Side-chain swaps in a nanobody directed at an Ignavibacteria response regulatory domain

A histidine on a surface loop was the most distinctive residue of the binding site, lying beside a hydrophobic patch bordered by charged side chains. The target was a response regulatory domain-containing protein from unclassified Ignavibacteria, possibly a single domain of it, and the binder was a nanobody. All structures and binding effects were computed predictions rather than measurements.

Target sequence: MNILIVDDSPQIRINLKKFLSEIKGINVSGEAESSGDAVELINKIKPELIILDVELKNSSGFDVLKYVKKNMHSIVIMFTNHSSGYKNKAQAERADFFFDKTTELDKLLTTIKDLI

Starting nanobody: QVQLQESGGGLVQAGGSLRLSCAASGRTFGIKVTGWFRQAPGKEREFVATIYSRVDLTYYTDSVKGRFTISRDNAKNTVYLQMNSLKPDDTAVYYCAAARRVLGKQIHPSYYDYWGQGTQVTVSS

Co-folded model of the target and the binder:
Amino acid sequence: MNILIVDDSPQIRINLKKFLSEIKGINVSGEAESSGDAVELINKIKPELIILDVELKNSSGFDVLKYVKKNMHSIVIMFTNHSSGYKNKAQAERADFFFDKTTELDKLLTTIKDLI
Amino acid sequence: QVQLQESGGGLVQAGGSLRLSCAASGRTFGIKVTGWFRQAPGKEREFVATIYSRVDLTYYTDSVKGRFTISRDNAKNTVYLQMNSLKPDDTAVYYCAAARRVLGKQIHPSYYDYWGQGTQVTVSS
């Protein structure tokens, strides 16, 4: 399973790669910090799963979500801070899963394990 | 070594309902995704709905949203398709399919490893 990480924090991406490396059957195939870079990589690598932050460098993860729901077959897990403020919009925009970065890392990892 | 058997097809008037069942037998432990596809005469097999075995995730093709509901009973190794408000355009052979790998939204027939033989659904006007 090829996973794309979209987050503008290098520390978050490093930590996610560390935890994901312990799960057999997955490969982190790319990383992006902005919606434009993410869309470019999504078209190139066609990931099966995207871990997507809402607040990106000069851009929004909701633009990536809309692009994917219209054009691609990837599963989208929103993984973000301030999750209470974004949950309704993520649901309306048809995110497949939505988790809080500060409290729900274990749920993210369990969901990925159950998908493999 | 997985066998899928569809049942519940038949003839029904427009506006009616049918419930399809897909019973899985054999080495069913590794099934991750089950889907329903349909094929009308002279057309390609098209995606209808999919359900994941271990997560709360389903997808539907646009033409059936709000009318069809996919569900599962893991204890019986059975997946259901409840079809309400049936239309003549829903007339097709309905196929159950299962896969051992998750490949995203899993809406393409080539992503599935096992197929049933199909059940005919005919909706009269």

Residues were numbered sequentially along each chain, without an antibody scheme. At the start, the binder's CDR2 loop covered target Ile75, Asp96, Phe97, Asp114 and Leu115. CDR3 reached target Met1, His73 and Leu115, while CDR1 met the terminal Ile116.

Trial 1 introduced Arg54→Ile + Val102→Leu + Lys105→Phe into the binder. Arg54 had formed a salt bridge with target Asp114, Val102 had touched target Met1 and Leu115, and Lys105 had lain against target His73, their backbones hydrogen-bonded. Predicted binding trailed far behind that of the starting design, which remained the current lead. No reliable pose emerged. Losing the salt bridge or crowding CDR3 could have been responsible.

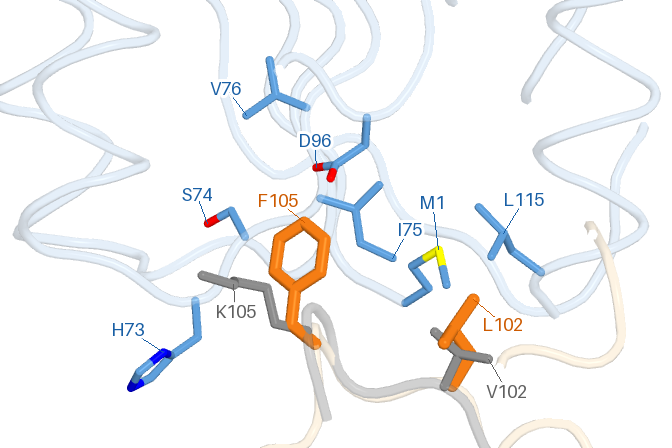
Lys105→Phe and Val102→Leu overlaid on the earlier pose, with old side chains gray, new ones orange, and target residues including Met1, His73 and Leu115 blue. Only one of the repeated predictions is pictured each time, with dashes for its possible hydrogen bonds; only those that persist from model to model count as bonds in the text.

Trial 2 combined Gly30→Ser + Tyr52→Pro + Lys105→Arg. Gly30 had made no lasting contact, Tyr52 had rested on target Ile75 and Leu115, and Lys105 on target His73. Modelled binding was greatly diminished, and the complex was poorly defined. Proline may have removed a useful aromatic surface while distorting CDR2.

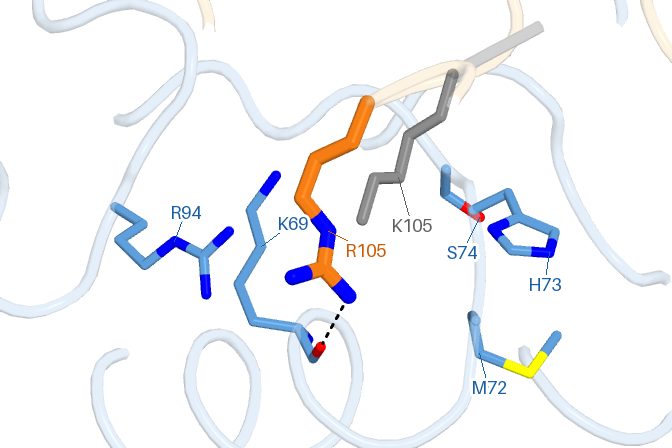
Lys105→Arg near target Lys69, His73 and Arg94.

Trial 3 made Tyr52→Phe + Asp56→Asn + Lys105→Glu. Tyr52 had met target Ile75 and Leu115, Asp56 had grazed target Phe97, and Lys105 had held target His73. The prediction placed this variant above the current lead, which it replaced. Phe52 kept both hydrophobic partners. Glu105 retained the backbone bond, added another hydrogen bond to His73 and formed a salt bridge with target Lys69, although it lay near the like-charged target Asp96. Binder Leu103 also gained contact with target Glu48. The charge reversal offered a plausible explanation, but was not tested alone.

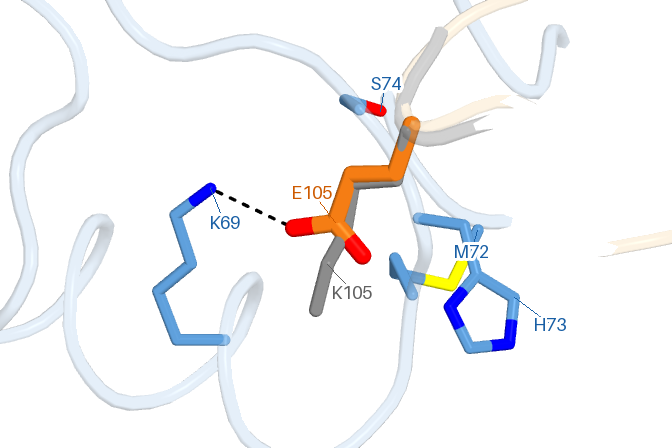
Lys105→Glu near target Lys69 and His73.

Trial 4 introduced Gly30→Ser + Gln106→Asn + Ile107→Thr. Of the old residues, only Ile107 had touched the target consistently, at His73. Predicted binding rose sharply, and all three swaps were carried forward. Thr107 hydrogen-bonded to His73, while Ser30 and Asn106 found no regular partner. A small hydroxyl-bearing side chain may have suited the polar histidine better than a hydrocarbon did, though the other swaps could have influenced loop shape.

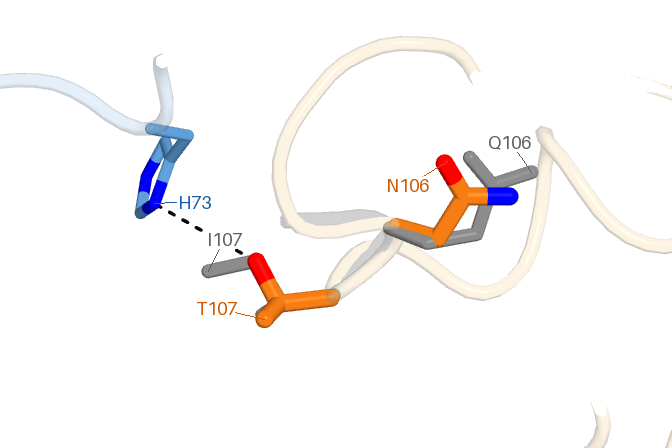
Ile107→Thr and Gln106→Asn with target His73.

Trial 5 paired Phe29→Ser + Tyr111→Asp, replacing two aromatic residues that had lacked persistent target contacts. Predicted binding surpassed that of the current lead, and the variant took its place. Neither new residue engaged the target steadily, so the contacts did not explain the gain.

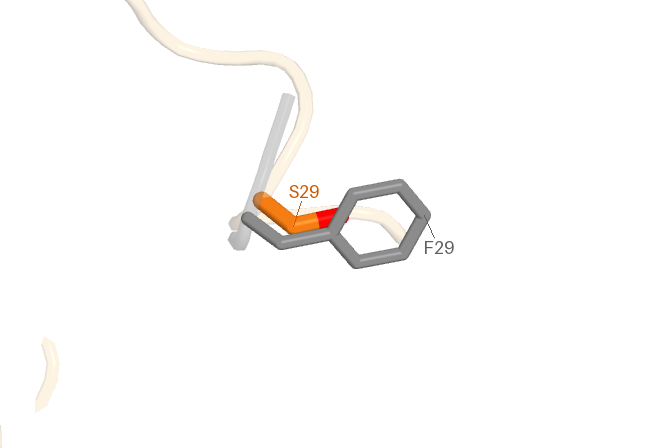
Phe29→Ser, with no target residue close enough to be drawn.

Trial 6 tested Arg100→Leu + Glu105→Arg. Arg100 had lacked a regular partner, whereas Glu105 had engaged target Lys69 and His73. Computed binding was much diminished, and the swaps were discarded. The binder could not be placed reliably, perhaps because arginine put a positive charge beside Lys69 where a negative one had been.

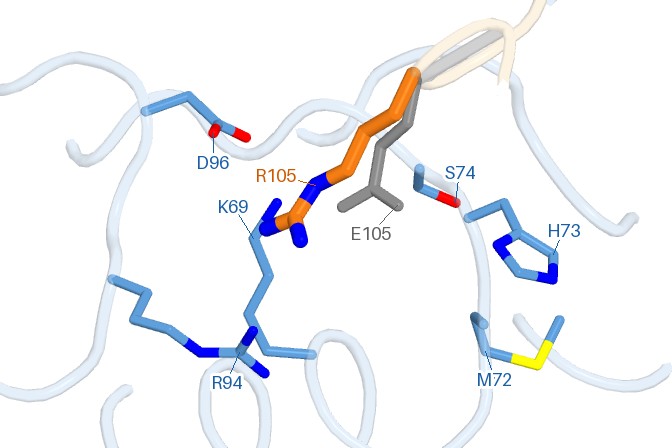
Glu105→Arg overlaid on the earlier pose, near target Lys69, His73 and Asp96.

Trial 7 combined Val102→Phe + Gly104→Asn. Val102 had sat against target Met1 and Leu115, and Gly104 had brushed target Glu48, His73 and Ile75. The prediction put the variant far below the current lead and gave no dependable pose. Both swaps added bulk, which this stretch of CDR3 may have had little room to accept.

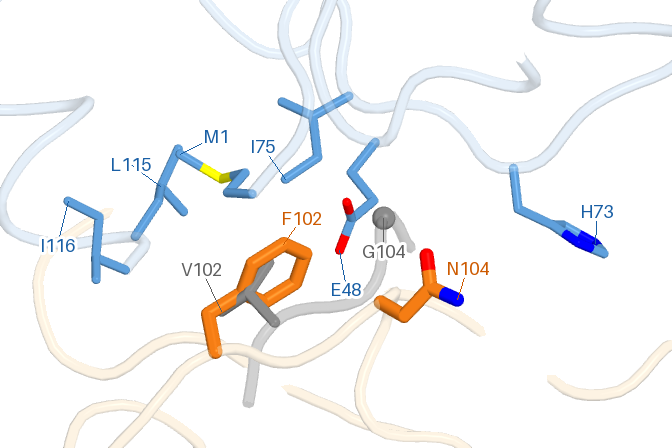
Val102→Phe and Gly104→Asn among target Met1, Glu48, His73 and Leu115.

Trial 8 made Val55→Ile + Leu103→Val. Val55 had nestled among target Phe97, Asp114 and Leu115, while Leu103 had only skimmed target Glu48 in the current lead. Predicted binding fell steeply, leaving the pose uncertain, and neither swap was kept. Both changes were conservative, so a tight fit around Val55 or a loop-shaping role for Leu103 was possible.

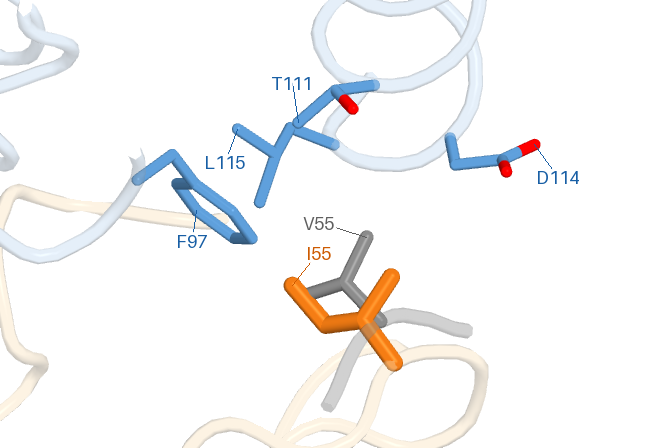
Val55→Ile overlaid on the earlier pose, near target Phe97, Asp114 and Leu115.

Trial 9 introduced Lys32→Ile + Glu105→Leu. Lys32 had leaned on target Ile116 and hydrogen-bonded to its backbone, and Glu105 had engaged target Lys69 and His73. Modelled binding fell far short of that of the current lead, with no trustworthy complex. Neither hydrocarbon side chain could reproduce the polar bonds of its predecessor, a likely source of the loss.

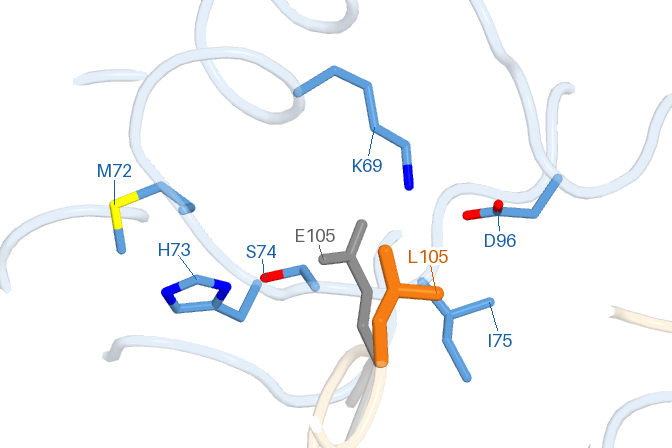
Glu105→Leu overlaid on the earlier pose, near target Lys69 and His73.

Trial 10 combined Leu57→Met + Gly104→Val + Thr107→Ser. Leu57 had covered target Ile75, Asp96 and Phe97, Gly104 had grazed target Glu48, His73 and Ile75, and Thr107 had hydrogen-bonded to His73. Predicted binding was greatly weakened, and the variant was dropped. Its pose was unresolved. Because serine retained a hydroxyl, altered packing at position 57 or crowding at 104 seemed the likelier cause.

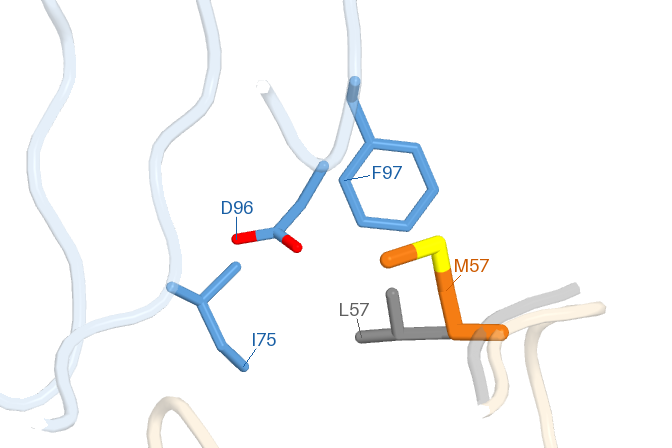
Leu57→Met overlaid on the earlier pose, near target Ile75, Asp96 and Phe97.

Trial 11 tested Tyr59→Trp + Glu105→Gly + Thr107→Ile. Tyr59 had hydrogen-bonded to target Asp96, Glu105 had engaged target Lys69 and His73, and Thr107 had bonded to His73. The calculation placed the variant below the current lead. Trp59 kept the Asp96 bond and also reached target His73 and Ser74. Gly105 retained only the backbone bond, and Ile107 touched His73 without a hydrogen bond. The larger ring apparently did not compensate for the polar interactions lost from CDR3.

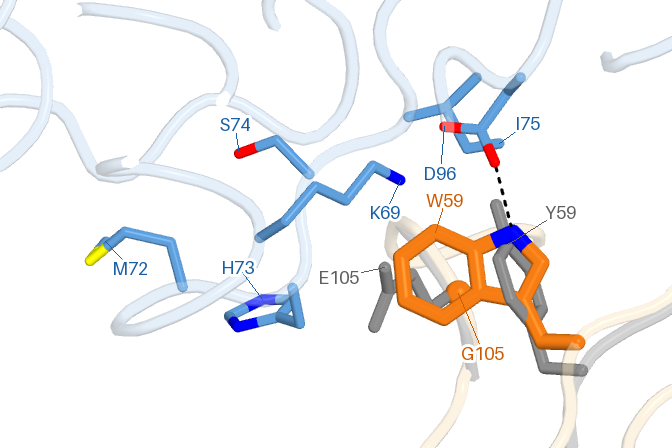
Tyr59→Trp and Glu105→Gly near target Lys69, His73, Ser74 and Asp96.

Trial 12 paired Lys32→Tyr + Leu103→Asn. Lys32 had bonded to the backbone of target Ile116, and Leu103 had lightly touched target Glu48. Expected binding dropped sharply, no convincing pose was found, and the current lead stood. A flexible, positive lysine may have suited the end of the target chain better than tyrosine, although the swap at 103 could also have mattered.

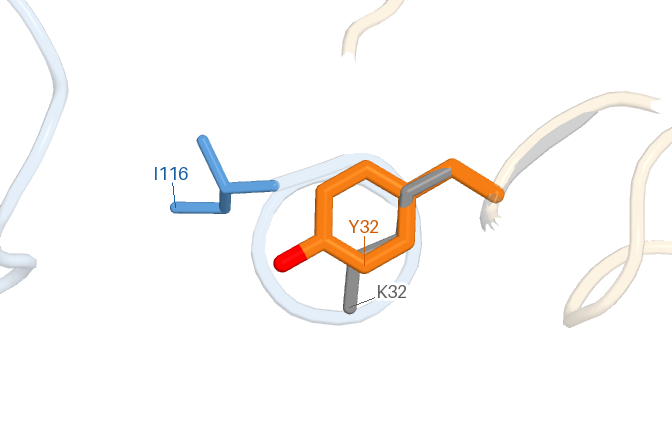
Lys32→Tyr overlaid on the earlier pose, beside target Ile116.

Trial 13 made Tyr59→Ala + Val102→Ile. Tyr59 had lain against and bonded to target Asp96, and Val102 had met target Met1 and Leu115. Predicted binding lagged far behind that of the current lead, and the new contacts could not be established. Alanine lacked the ring and hydroxyl that had met Asp96, and even isoleucine may have been too large at 102.

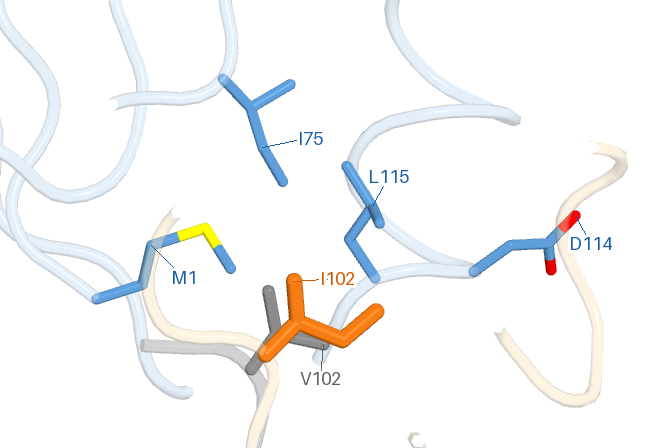
Val102→Ile overlaid on the earlier pose, near target Met1 and Leu115.

Trial 14 introduced Val102→Ile + Gly104→His + Glu105→Gln. Val102 had touched target Met1 and Leu115, Gly104 had skimmed target Glu48, His73 and Ile75, and Glu105 had engaged target Lys69 and His73. Computed binding was severely diminished, and the swaps were not retained. His104 hydrogen-bonded to the backbone of target Lys46 and Pro47 and rested on Glu48 and His73. However, Ile102 lost Met1, Gln105 held His73 without the salt bridge, and binder Thr107 lost its hydrogen bond. The new contacts probably came at the expense of more useful ones.

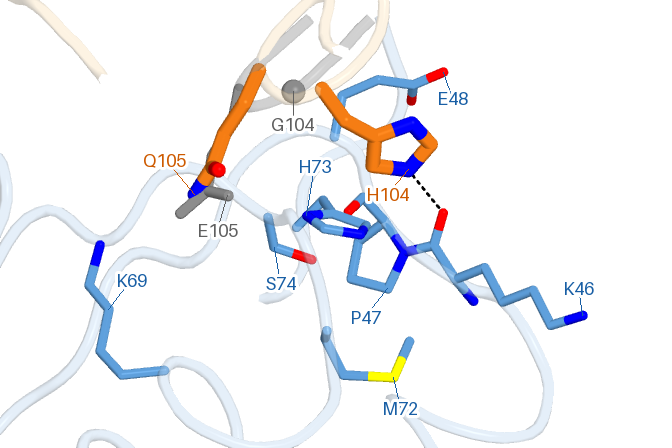
Glu105→Gln and Gly104→His near target Lys46, Pro47, Glu48, Lys69 and His73.

Trial 15 combined Arg54→Tyr + Tyr59→Gly. In the current lead, Arg54 had touched target Asp114 without its original salt bridge, and Tyr59 had bonded to target Asp96. The prediction ranked the variant far lower, with no settled pose, and it was set aside. Removing the partners of both aspartates may have loosened CDR2.

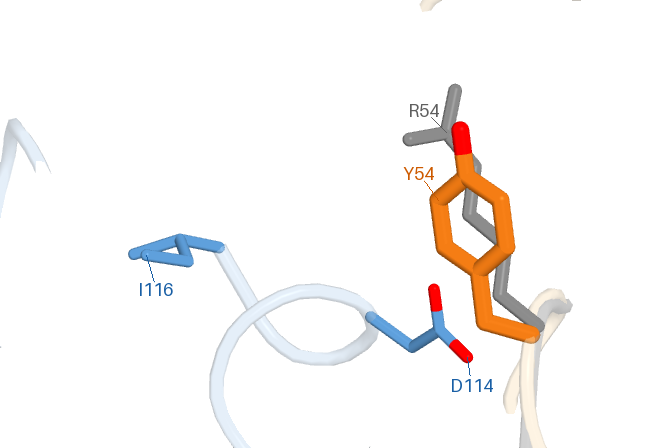
Arg54→Tyr overlaid on the earlier pose, near target Asp114 and Ile116.

Trial 16 tested Phe52→Tyr + Leu57→Phe + Glu105→Gly. Phe52 had rested on target Ile75 and Leu115, Leu57 on target Ile75, Asp96 and Phe97, and Glu105 had engaged target Lys69 and His73. Predicted binding fell steeply, no reliable complex emerged, and the current lead was retained. Tyr52 and Gly105 had each appeared in defined poses before, so crowding by Phe57 may have compounded the loss of the salt bridge.

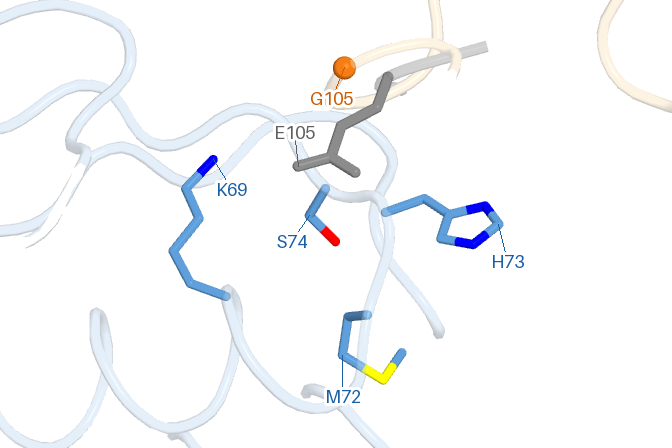
Glu105→Gly near target Lys69 and His73.

The best design overall came from trial 5 and carried Phe29→Ser + Gly30→Ser + Tyr52→Phe + Asp56→Asn + Lys105→Glu + Gln106→Asn + Ile107→Thr + Tyr111→Asp. It was predicted to bind far better than the starting nanobody, through a confidently modelled interface.

Final nanobody: QVQLQESGGGLVQAGGSLRLSCAASGRTSSIKVTGWFRQAPGKEREFVATIFSRVNLTYYTDSVKGRFTISRDNAKNTVYLQMNSLKPDDTAVYYCAAARRVLGENTHPSDYDYWGQGTQVTVSS

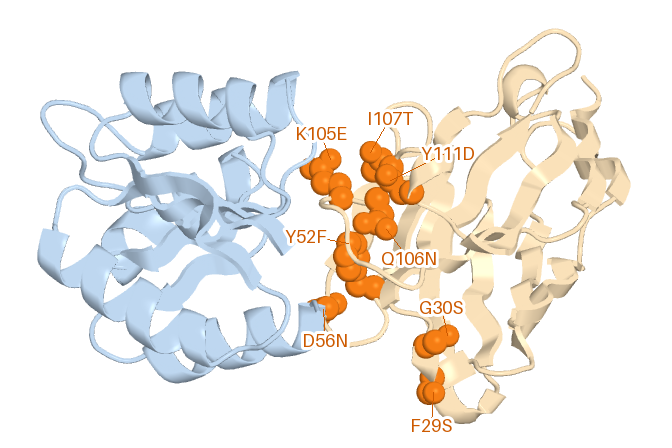
The whole final complex, with the target pale blue, the binder pale orange and side chains differing from the start as orange spheres.

Taken together, the predictions favored closely fitted hydrophobic side chains, namely binder Phe52, Val55, Leu57 and Val102, over target Met1, Ile75, Phe97 and Leu115. Around target His73 they favored polar partners: a glutamate at binder position 105, able to pair with target Lys69, and a hydrogen-bonding threonine at 107. Binder Lys32, Arg54 and Tyr59 completed the interface against target Ile116, Asp114 and Asp96, respectively. The predictions disfavored variants that enlarged binder Val55 or Val102, replaced Leu57 or Leu103, gave Gly104 a side chain, removed the acid at 105, or gave up those polar partners. Because every trial combined swaps, each of these preferences remained an inference about its individual position.